# Replacements in a minibinder against a PDZ domain

The target is the PDZ domain of human PDZ and LIM domain protein 3.

Target sequence: MPQTVILPGPAPWGFRLSGGIDFNQPLVITRITPGSKAAAANLCPGDVILAIDGFGTESMTHADAQDRIKAAAHQLCLKIDRGE

Starting design: SELEEFDEIAKRLKKAVSDPLFQRAFDIQEKARREYYKRTGKSSHYLREFKHLLELAENGDYEELLAWLDEMSSPDLPEEDIEEFDRLIDELRQ

Backbone model:
């Protein structure tokens, strides 16, 4: 079941991602920085980002996703799927 | 041009932070950004990233600078470069 995770602003958030439509791959979290906001929110490597602040990611390039994530000011809302 | 601006910012950043571990870690991400530009023609994302890193470096905010560098995405890099980047970051965090 997809989960919603809310990180308090501002950036940095403490996660790194890969993928995007320009890589023909889903947006996936690949690293969680120890002691970060992302770690405290229980984000994990392998989590798939389905939406960023309510915007679906299926048509986002890698750069588009990064721009949206870094533009979030007061909070960042991620919809994630922890799966296989 | 944006590419010339990118090159100038990267040069200033490397001058502001002389730690060779930091410079090598940054070089890996700089390579990734240049390769992304070659493939896509898009550079404005890099300019925003690098302007922020430069600001932190010139202000002496090195802990936050490292946190932002660690968060930089590297989708075009071979696995061995990603592993080296992570090793360098972990060493810098000690």
């Amino acid at each position: 079941m997809p989960q919603t995770v809310i990180l308090p602003g501002p950036a940095p958030w403490g996660f790194r991602l890969s993928g995007g439509i320009d890589f023909n791959q889903p947006l996936v979290i690949t690293r969680i920085t120890p002691g970060s906001k992302a770690a405290a929110a229980n984000l994990c490597p392998g989590d798939v980002i389905l939406a960023i602040d309510g915007f679906g990611t299926e048509s986002m390039t890698h750069a588009d996703a990064q721009d949206r994530i870094k533009a979030a000011a007061h909070q960042l809302c991620l919809k994630i799927d922890r799966g296989e | 041009s944006e590419l010339e601006e990118f090159d100038e910012i990267a040069k200033r950043l490397k001058k502001a932070v002389s730690d060779p571990l930091f410079q090598r870690a940054f070089d890996i991400q700089e390579k990734a950004r240049r390769e992304y530009y070659k493939r896509t023609g898009k550079s404005s994302h890099y300019l925003r990233e690098f302007k922020h890193l430069l600001e932190l470096a010139e202000n002496g905010d090195y802990e936050e600078l490292l946190a932002w560098l660690d968060e930089m995405s590297s989708p075009d890099l071979p696995e061995e470069d990603i592993e080296e980047f992570d090793r360098l970051i972990d060493e810098l965090r000690q």

Every structure and effect reported here comes from computational prediction, not measurement.

The starting design is a 94-residue helical minibinder. Its helix 4 lies against the target's A11–G14 loop and the R16 strand, and the binder loop that follows reaches target F23, H62 and Q66. On one side, binder helix 3 pairs charges with target D67 and K70. On the other, acidic residues of helix 5 meet target R16 and R31. Binder helix 2 rests on target F23.

## Mutant 1: S73K

Binder S73, in the loop after helix 4, hydrogen-bonds to target H62 and Q66 and sits against H62. The S73K mutation is predicted to compromise affinity for the target.

The lysine gives up those bonds and lies along target R16, placing like charges together. Both changes probably cost something, despite a new salt bridge from binder R39 to target D22. The starting design remains the running best.

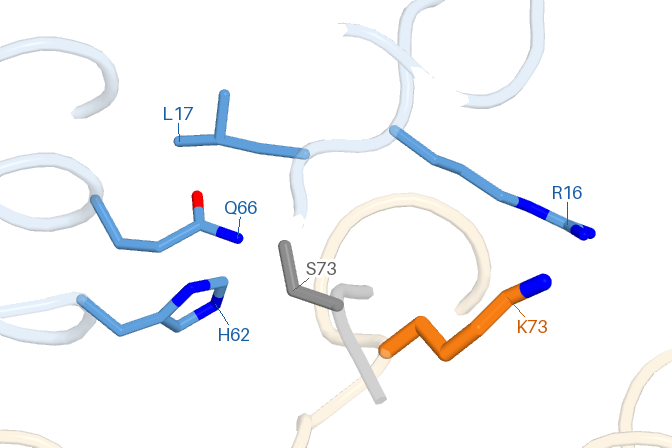
S73K near target R16, L17, H62 and Q66, with the old side chain gray, the new one orange and target residues blue. The close-ups each come from a single predicted structure, whose polar contacts are dashed; the text follows the consensus of the predictions, so the two can differ.

## Mutant 2: L92I

Binder L92, in helix 5, has no stable contact with the target. The L92I form is predicted to grip the target more tightly.

Isoleucine makes no lasting contact either, so the interface does not explain the gain. L92I is carried forward in the running best.

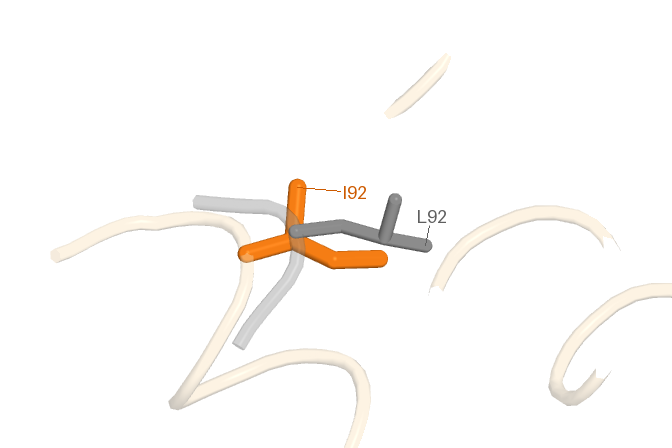
L92I, with no target residue close enough to draw.

## Mutant 3: Y37K

Binder Y37 sits in helix 2 without consistently touching the target. Variant Y37K is predicted to be affinity-preserving.

Lysine also stays clear of the target, which may be why a charge can stand in for the ring. The replacement is not kept.

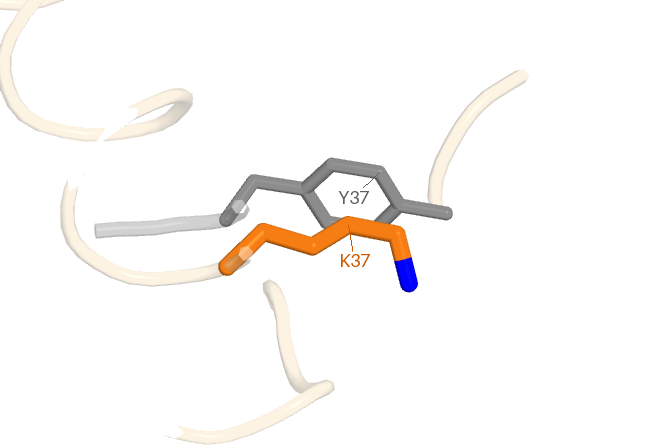
Y37K, with no target residue within drawing range.

## Mutant 4: F85Q

Binder F85, in helix 5, rests against target R16. With the running best as the baseline, F85Q keeps predicted affinity about level.

Glutamine has no persistent target contact, suggesting that the ring's packing against the arginine is dispensable. The running best retains F85.

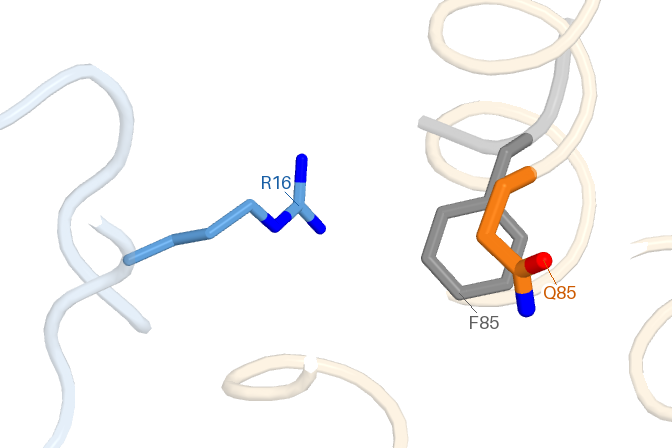
F85Q beside target R16.

## Mutant 5: D70N and S73F

Binder D70, in helix 4, forms salt bridges with target R16 and R31, a backbone hydrogen bond to R16 and a hydrogen bond to T33. Binder S73 bonds to target H62 and Q66. Introduced together, D70N and S73F are a setback for predicted binding.

Neutral N70 still hydrogen-bonds to target R16 and T33 but cannot form salt bridges. F73 lies against target R16 and S18, with a backbone bond to H62 and no bond to Q66. Either the missing charge or the missing hydroxyl could be responsible, and neither replacement is kept.

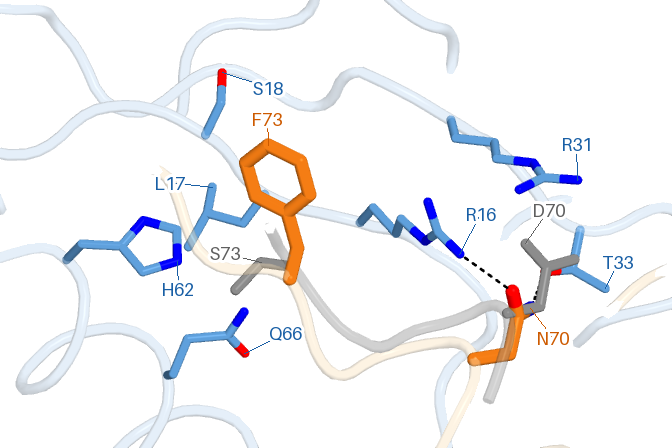
D70N and S73F among target R16, L17, S18, R31, T33, H62 and Q66.

## Mutant 6: R48K and F85D

Binder R48, in helix 3, forms a salt bridge with target D67, while binder F85 leans on target R16. Computed binding affinity following R48K and F85D turns out lower.

The shorter K48 loses hold of target D67, and D85 gains a salt bridge to target R16. The lost bridge may matter, or aspartate may suit helix 5 poorly; the pair cannot separate these causes. Both are dropped.

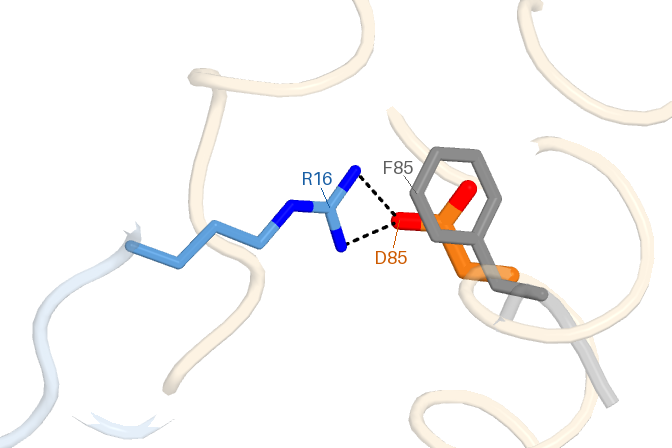
F85D next to target R16.

## Mutant 7: M72F and D86K

Binder loop residue M72 makes a backbone hydrogen bond to target R16. Binder D86, in helix 5, pairs its charge with target R16 and touches R31. The double mutation is predicted to compromise affinity severely.

The binder can no longer be placed reliably, so there are no new contacts to read. A lysine facing two arginines plausibly repels them, though the bulkier F72 could also disturb the loop. The running best stands.

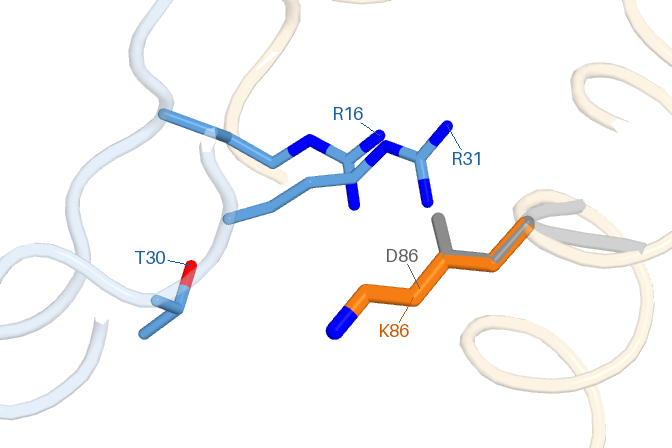
D86K, laid onto the earlier design's pose, near target R16, T30 and R31.

## Mutant 8: R12E and W68F

Binder R12, in helix 1, makes no stable target contact. Binder W68, in helix 4, packs against target A11, P12 and K70. The form carrying R12E and W68F is predicted to grip the target more tightly.

E12 stays off the interface. F68 keeps target A11 and P12 but leaves K70, and binder H45 loses a hydrogen bond to target D67. The smaller ring may fit this nonpolar loop better, or the charge reversal may help indirectly. Both replacements join the running best, with the credit unresolved.

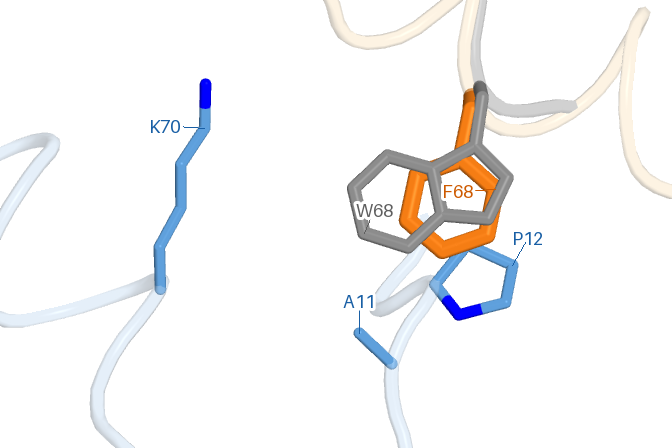
W68F with target A11, P12 and K70.

## Mutant 9: D70E and P75Y

Binder D70 engages target R16, R31 and T33, and binder loop residue P75 nestles against target F23 and H62. This double variant is predicted to be strongly affinity-lowering.

The longer E70 keeps the salt bridge to target R31 and its hydrogen bonds, but loses the bridge to R16. Y75 touches the same partners as proline. Aspartate's reach may be needed to hold both arginines, or proline may set the loop's shape. Neither replacement is adopted.

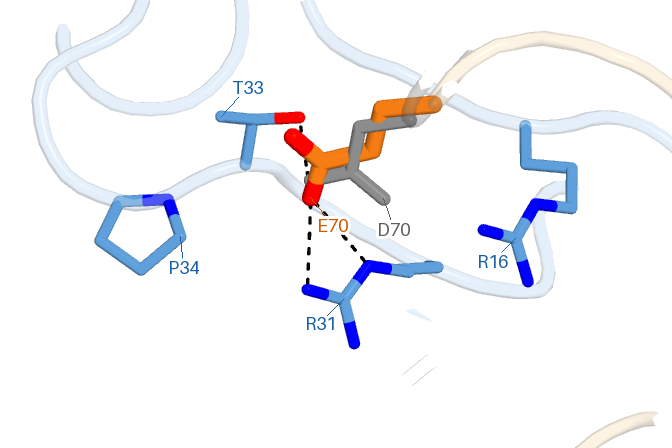
D70E with target R16, R31, T33 and P34.

## Mutant 10: A67N

Binder A67, in helix 4, sits against target P12. Relative to the running best, A67N lowers predicted affinity.

Asparagine leaves the proline and only grazes target T33. A small nonpolar side chain seems better suited to the proline ring than a polar amide, and A67 stays.

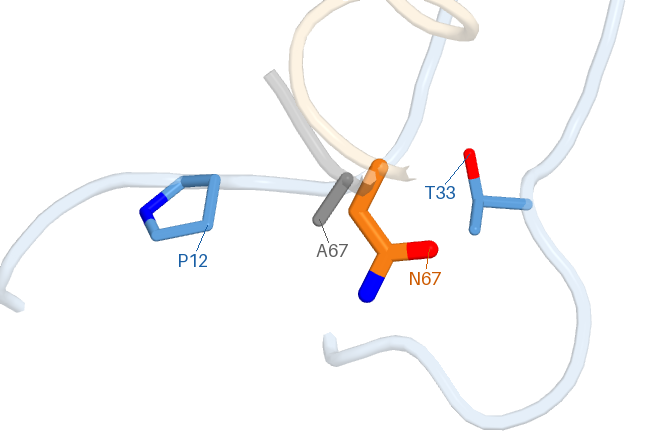
A67N near target P12 and T33.

## Mutant 11: S74M

Binder S74, in the loop after helix 4, has no lasting target contact. Introduced into this binder, S74M is an improvement for predicted binding.

Methionine packs against target R16. Its long, flexible side chain probably covers part of the arginine that serine cannot, without adding a competing positive charge. S74M enters the running best.

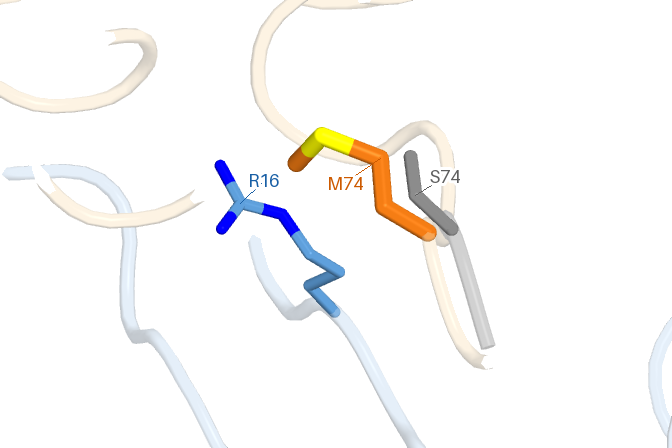
S74M beside target R16.

## Mutant 12: S73L

Binder S73 still hydrogen-bonds to target H62 and Q66. Predicted binding affinity following S73L turns out much lower.

Leucine loses both bonds and lies against target R16 instead, and the backbone bond from binder M72 to R16 disappears. Since leucine is uncharged, repulsion cannot be the whole story at this position; the site appears to need a small polar residue. Serine is retained.

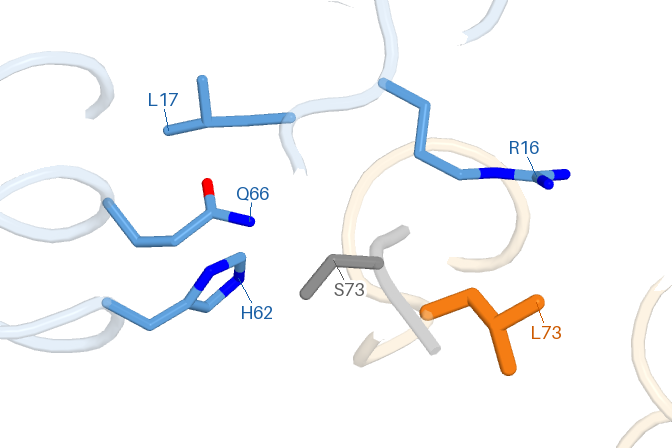
S73L among target R16, L17, H62 and Q66.

## Mutant 13: E71P

Binder E71, at the end of helix 4, touches target P12 and hydrogen-bonds to the backbone of W13 and G14. The E71P mutation is predicted to spare affinity for the target.

Proline forfeits the bonds but packs against target G14 and F15, which may compensate. The salt bridge from binder R48 to target D67 also goes, as do some contacts with the A11–P12 loop, although binder F68 still touches P12. The running best keeps E71.

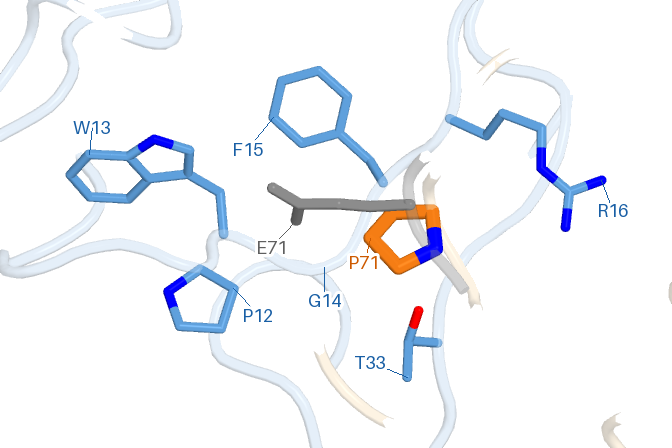
E71P with target P12, W13, G14, F15, R16 and T33.

## Mutant 14: S73T and M74D

Binder S73 bonds to target H62 and Q66, and binder M74 lies against target R16. The form carrying S73T and M74D is predicted to grip the target far less tightly.

T73 has a hydroxyl, yet packs against target R16 and L17 in place of the serine's bonds. D74 finds no stable partner, and binder M72 loses its backbone bond to R16. Threonine's branch may crowd the site, but the loss of methionine could contribute too. Both are discarded.

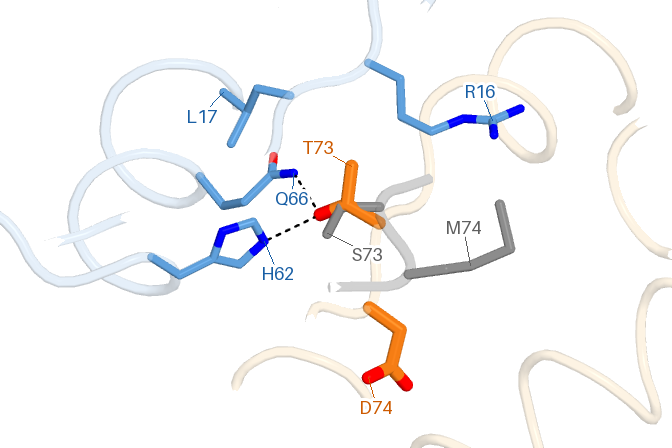
S73T and M74D near target R16, L17, H62 and Q66.

## Mutant 15: E71Y

Binder E71 touches target P12 and bonds to the W13 and G14 backbone. Variant E71Y is predicted to be sharply affinity-lowering.

Tyrosine only brushes target W13, F15, R16, Q66, I69 and K70, while binder A67 and F68 both come off the A11–P12 loop. Proline is tolerated without the hydrogen bonds, so the likelier problem is a large ring unseating helix 4. The replacement is not kept.

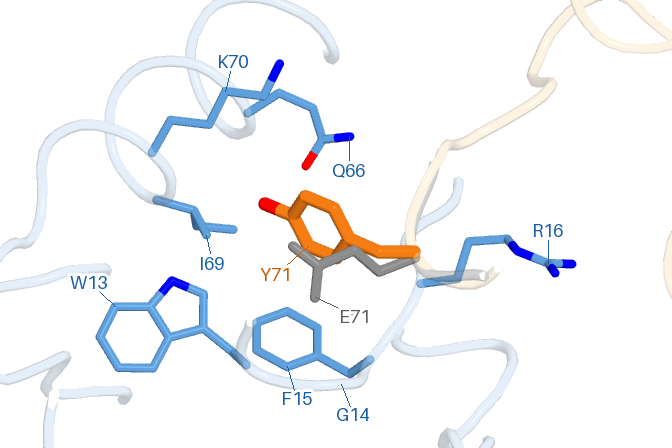
E71Y among target W13, G14, F15, R16, Q66, I69 and K70.

## Mutant 16: F68V and S73F

Binder F68 covers target A11 and P12, and binder S73 bonds to target H62 and Q66. With the running best as the baseline, F68V and S73F greatly lower predicted affinity.

V68 leaves the loop and scarcely reaches target K70. F73 packs against target H62, A63 and Q66 without hydrogen bonds. Two anchors seem to be weakened at once, in unknown proportion, and neither replacement goes forward.

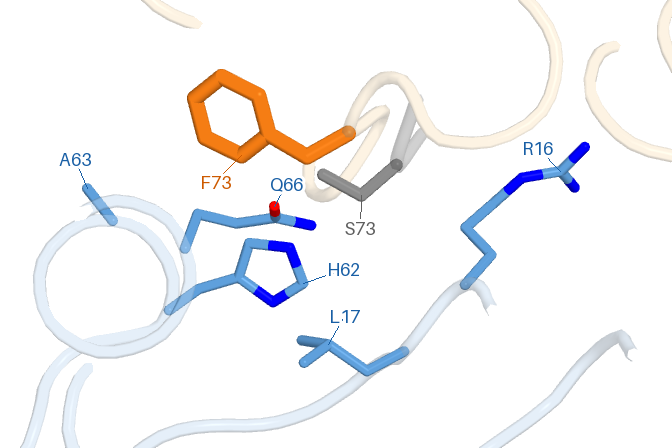
S73F with target R16, L17, H62, A63 and Q66.

## Mutant 17: E71Q and D90Y

Binder E71 touches target P12 and bonds to the W13 and G14 backbone. Binder D90, in helix 5, forms a salt bridge with target R31. Together, E71Q and D90Y are a large setback for predicted binding.

Q71 keeps only the bond to target G14, and Y90 has no stable contact. Binder A67 and F68 again leave the A11–P12 loop. That shift and the lost salt bridge are both plausible causes, and neither replacement can be singled out. The running best is unchanged.

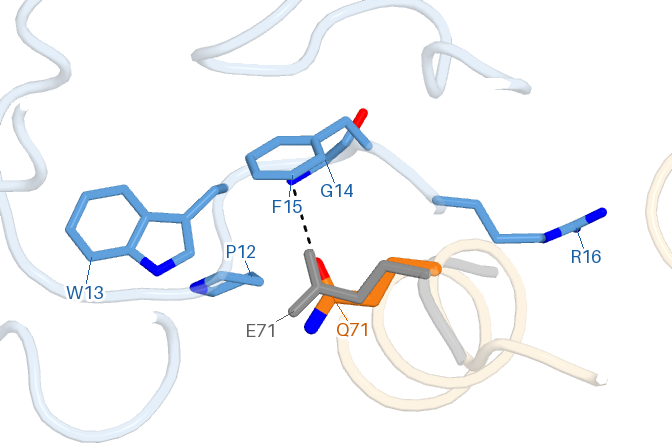
E71Q with target P12, W13, G14, F15 and R16.

## Mutant 18: F68Q

Binder F68 rests on target A11 and P12. Computed binding affinity following F68Q turns out lower.

Glutamine trades that packing for a hydrogen bond to target K70, and binder E64 now touches P12. These contacts apparently do not make up for an aromatic ring on the nonpolar loop, so F68 stays.

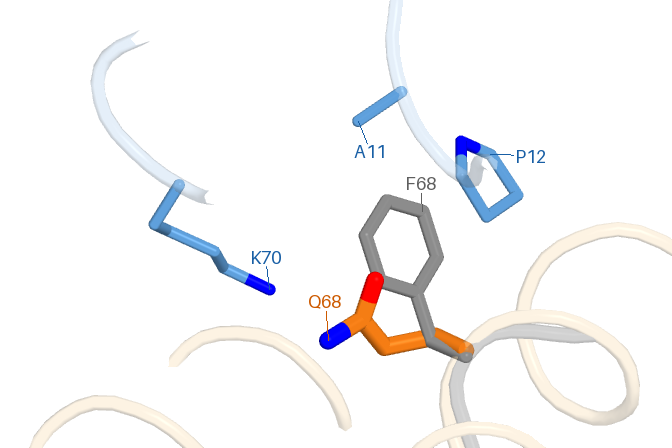
F68Q near target A11, P12 and K70.

## Mutant 19: E49W

Binder E49, in helix 3, lies against target K70 and forms a salt bridge with it. The E49W mutation is predicted to compromise affinity for the target.

Tryptophan packs against target Q66 and K70 but cannot pair with the charge, and binder F68 loses target A11 and P12. These losses probably outweigh the new contacts from binder H45 to target A63 and D67. E49 is retained.

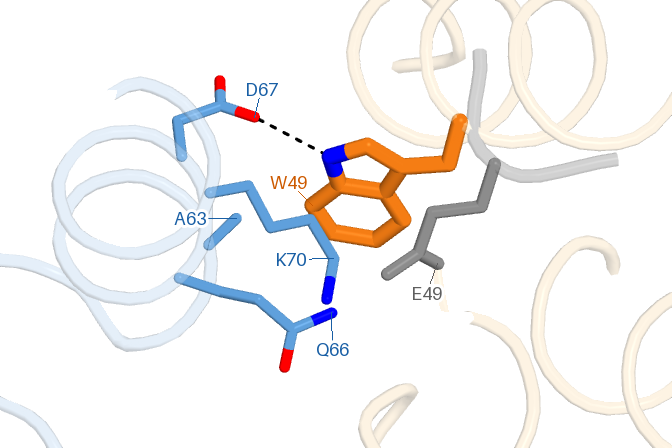
E49W with target A63, Q66, D67 and K70.

## The final design

The overall best is mutant 11, which carries R12E, W68F, S74M and L92I. Its predicted binding is far better than that of the start, and its interface is modelled with confidence.

Final sequence: SELEEFDEIAKELKKAVSDPLFQRAFDIQEKARREYYKRTGKSSHYLREFKHLLELAENGDYEELLAFLDEMSMPDLPEEDIEEFDRLIDEIRQ

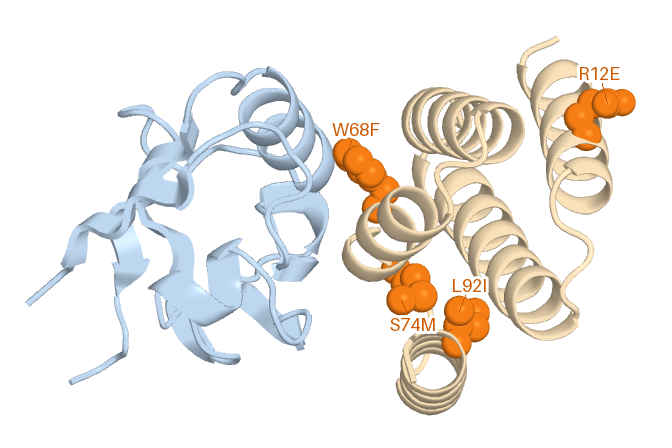
The final complex, with the target pale blue, the binder pale orange and side chains that differ from the start as orange spheres.

## What this target wants from a binder

The predictions favor an interface centered on binder helix 4 and the following loop. Target A11 and P12 suit nonpolar partners, with a small one at binder position 67 and an aromatic ring at 68; amides fare worse at both. Position 71 accepts glutamate bonding to the target backbone or a compact proline, but not a bulky tyrosine. At 73, the predictions favor serine for target H62 and Q66, since every mutant replacing it does worse. Methionine at 74 adds packing against target R16.

Around this core, the predictions favor complementary charges: binder D70, D86 and D90 toward target R16 and R31, and binder E49 toward target K70. The case for the three aspartates, and for P75 against target F23 and H62, rests on paired replacements and is less certain. Binder positions 37 and 85 and the bridge from binder R48 to target D67 look more forgiving.

The changes to avoid, on these predictions, are positive charge beside the target's arginines, larger side chains at binder position 73, and anything that lifts helix 4 off target P12.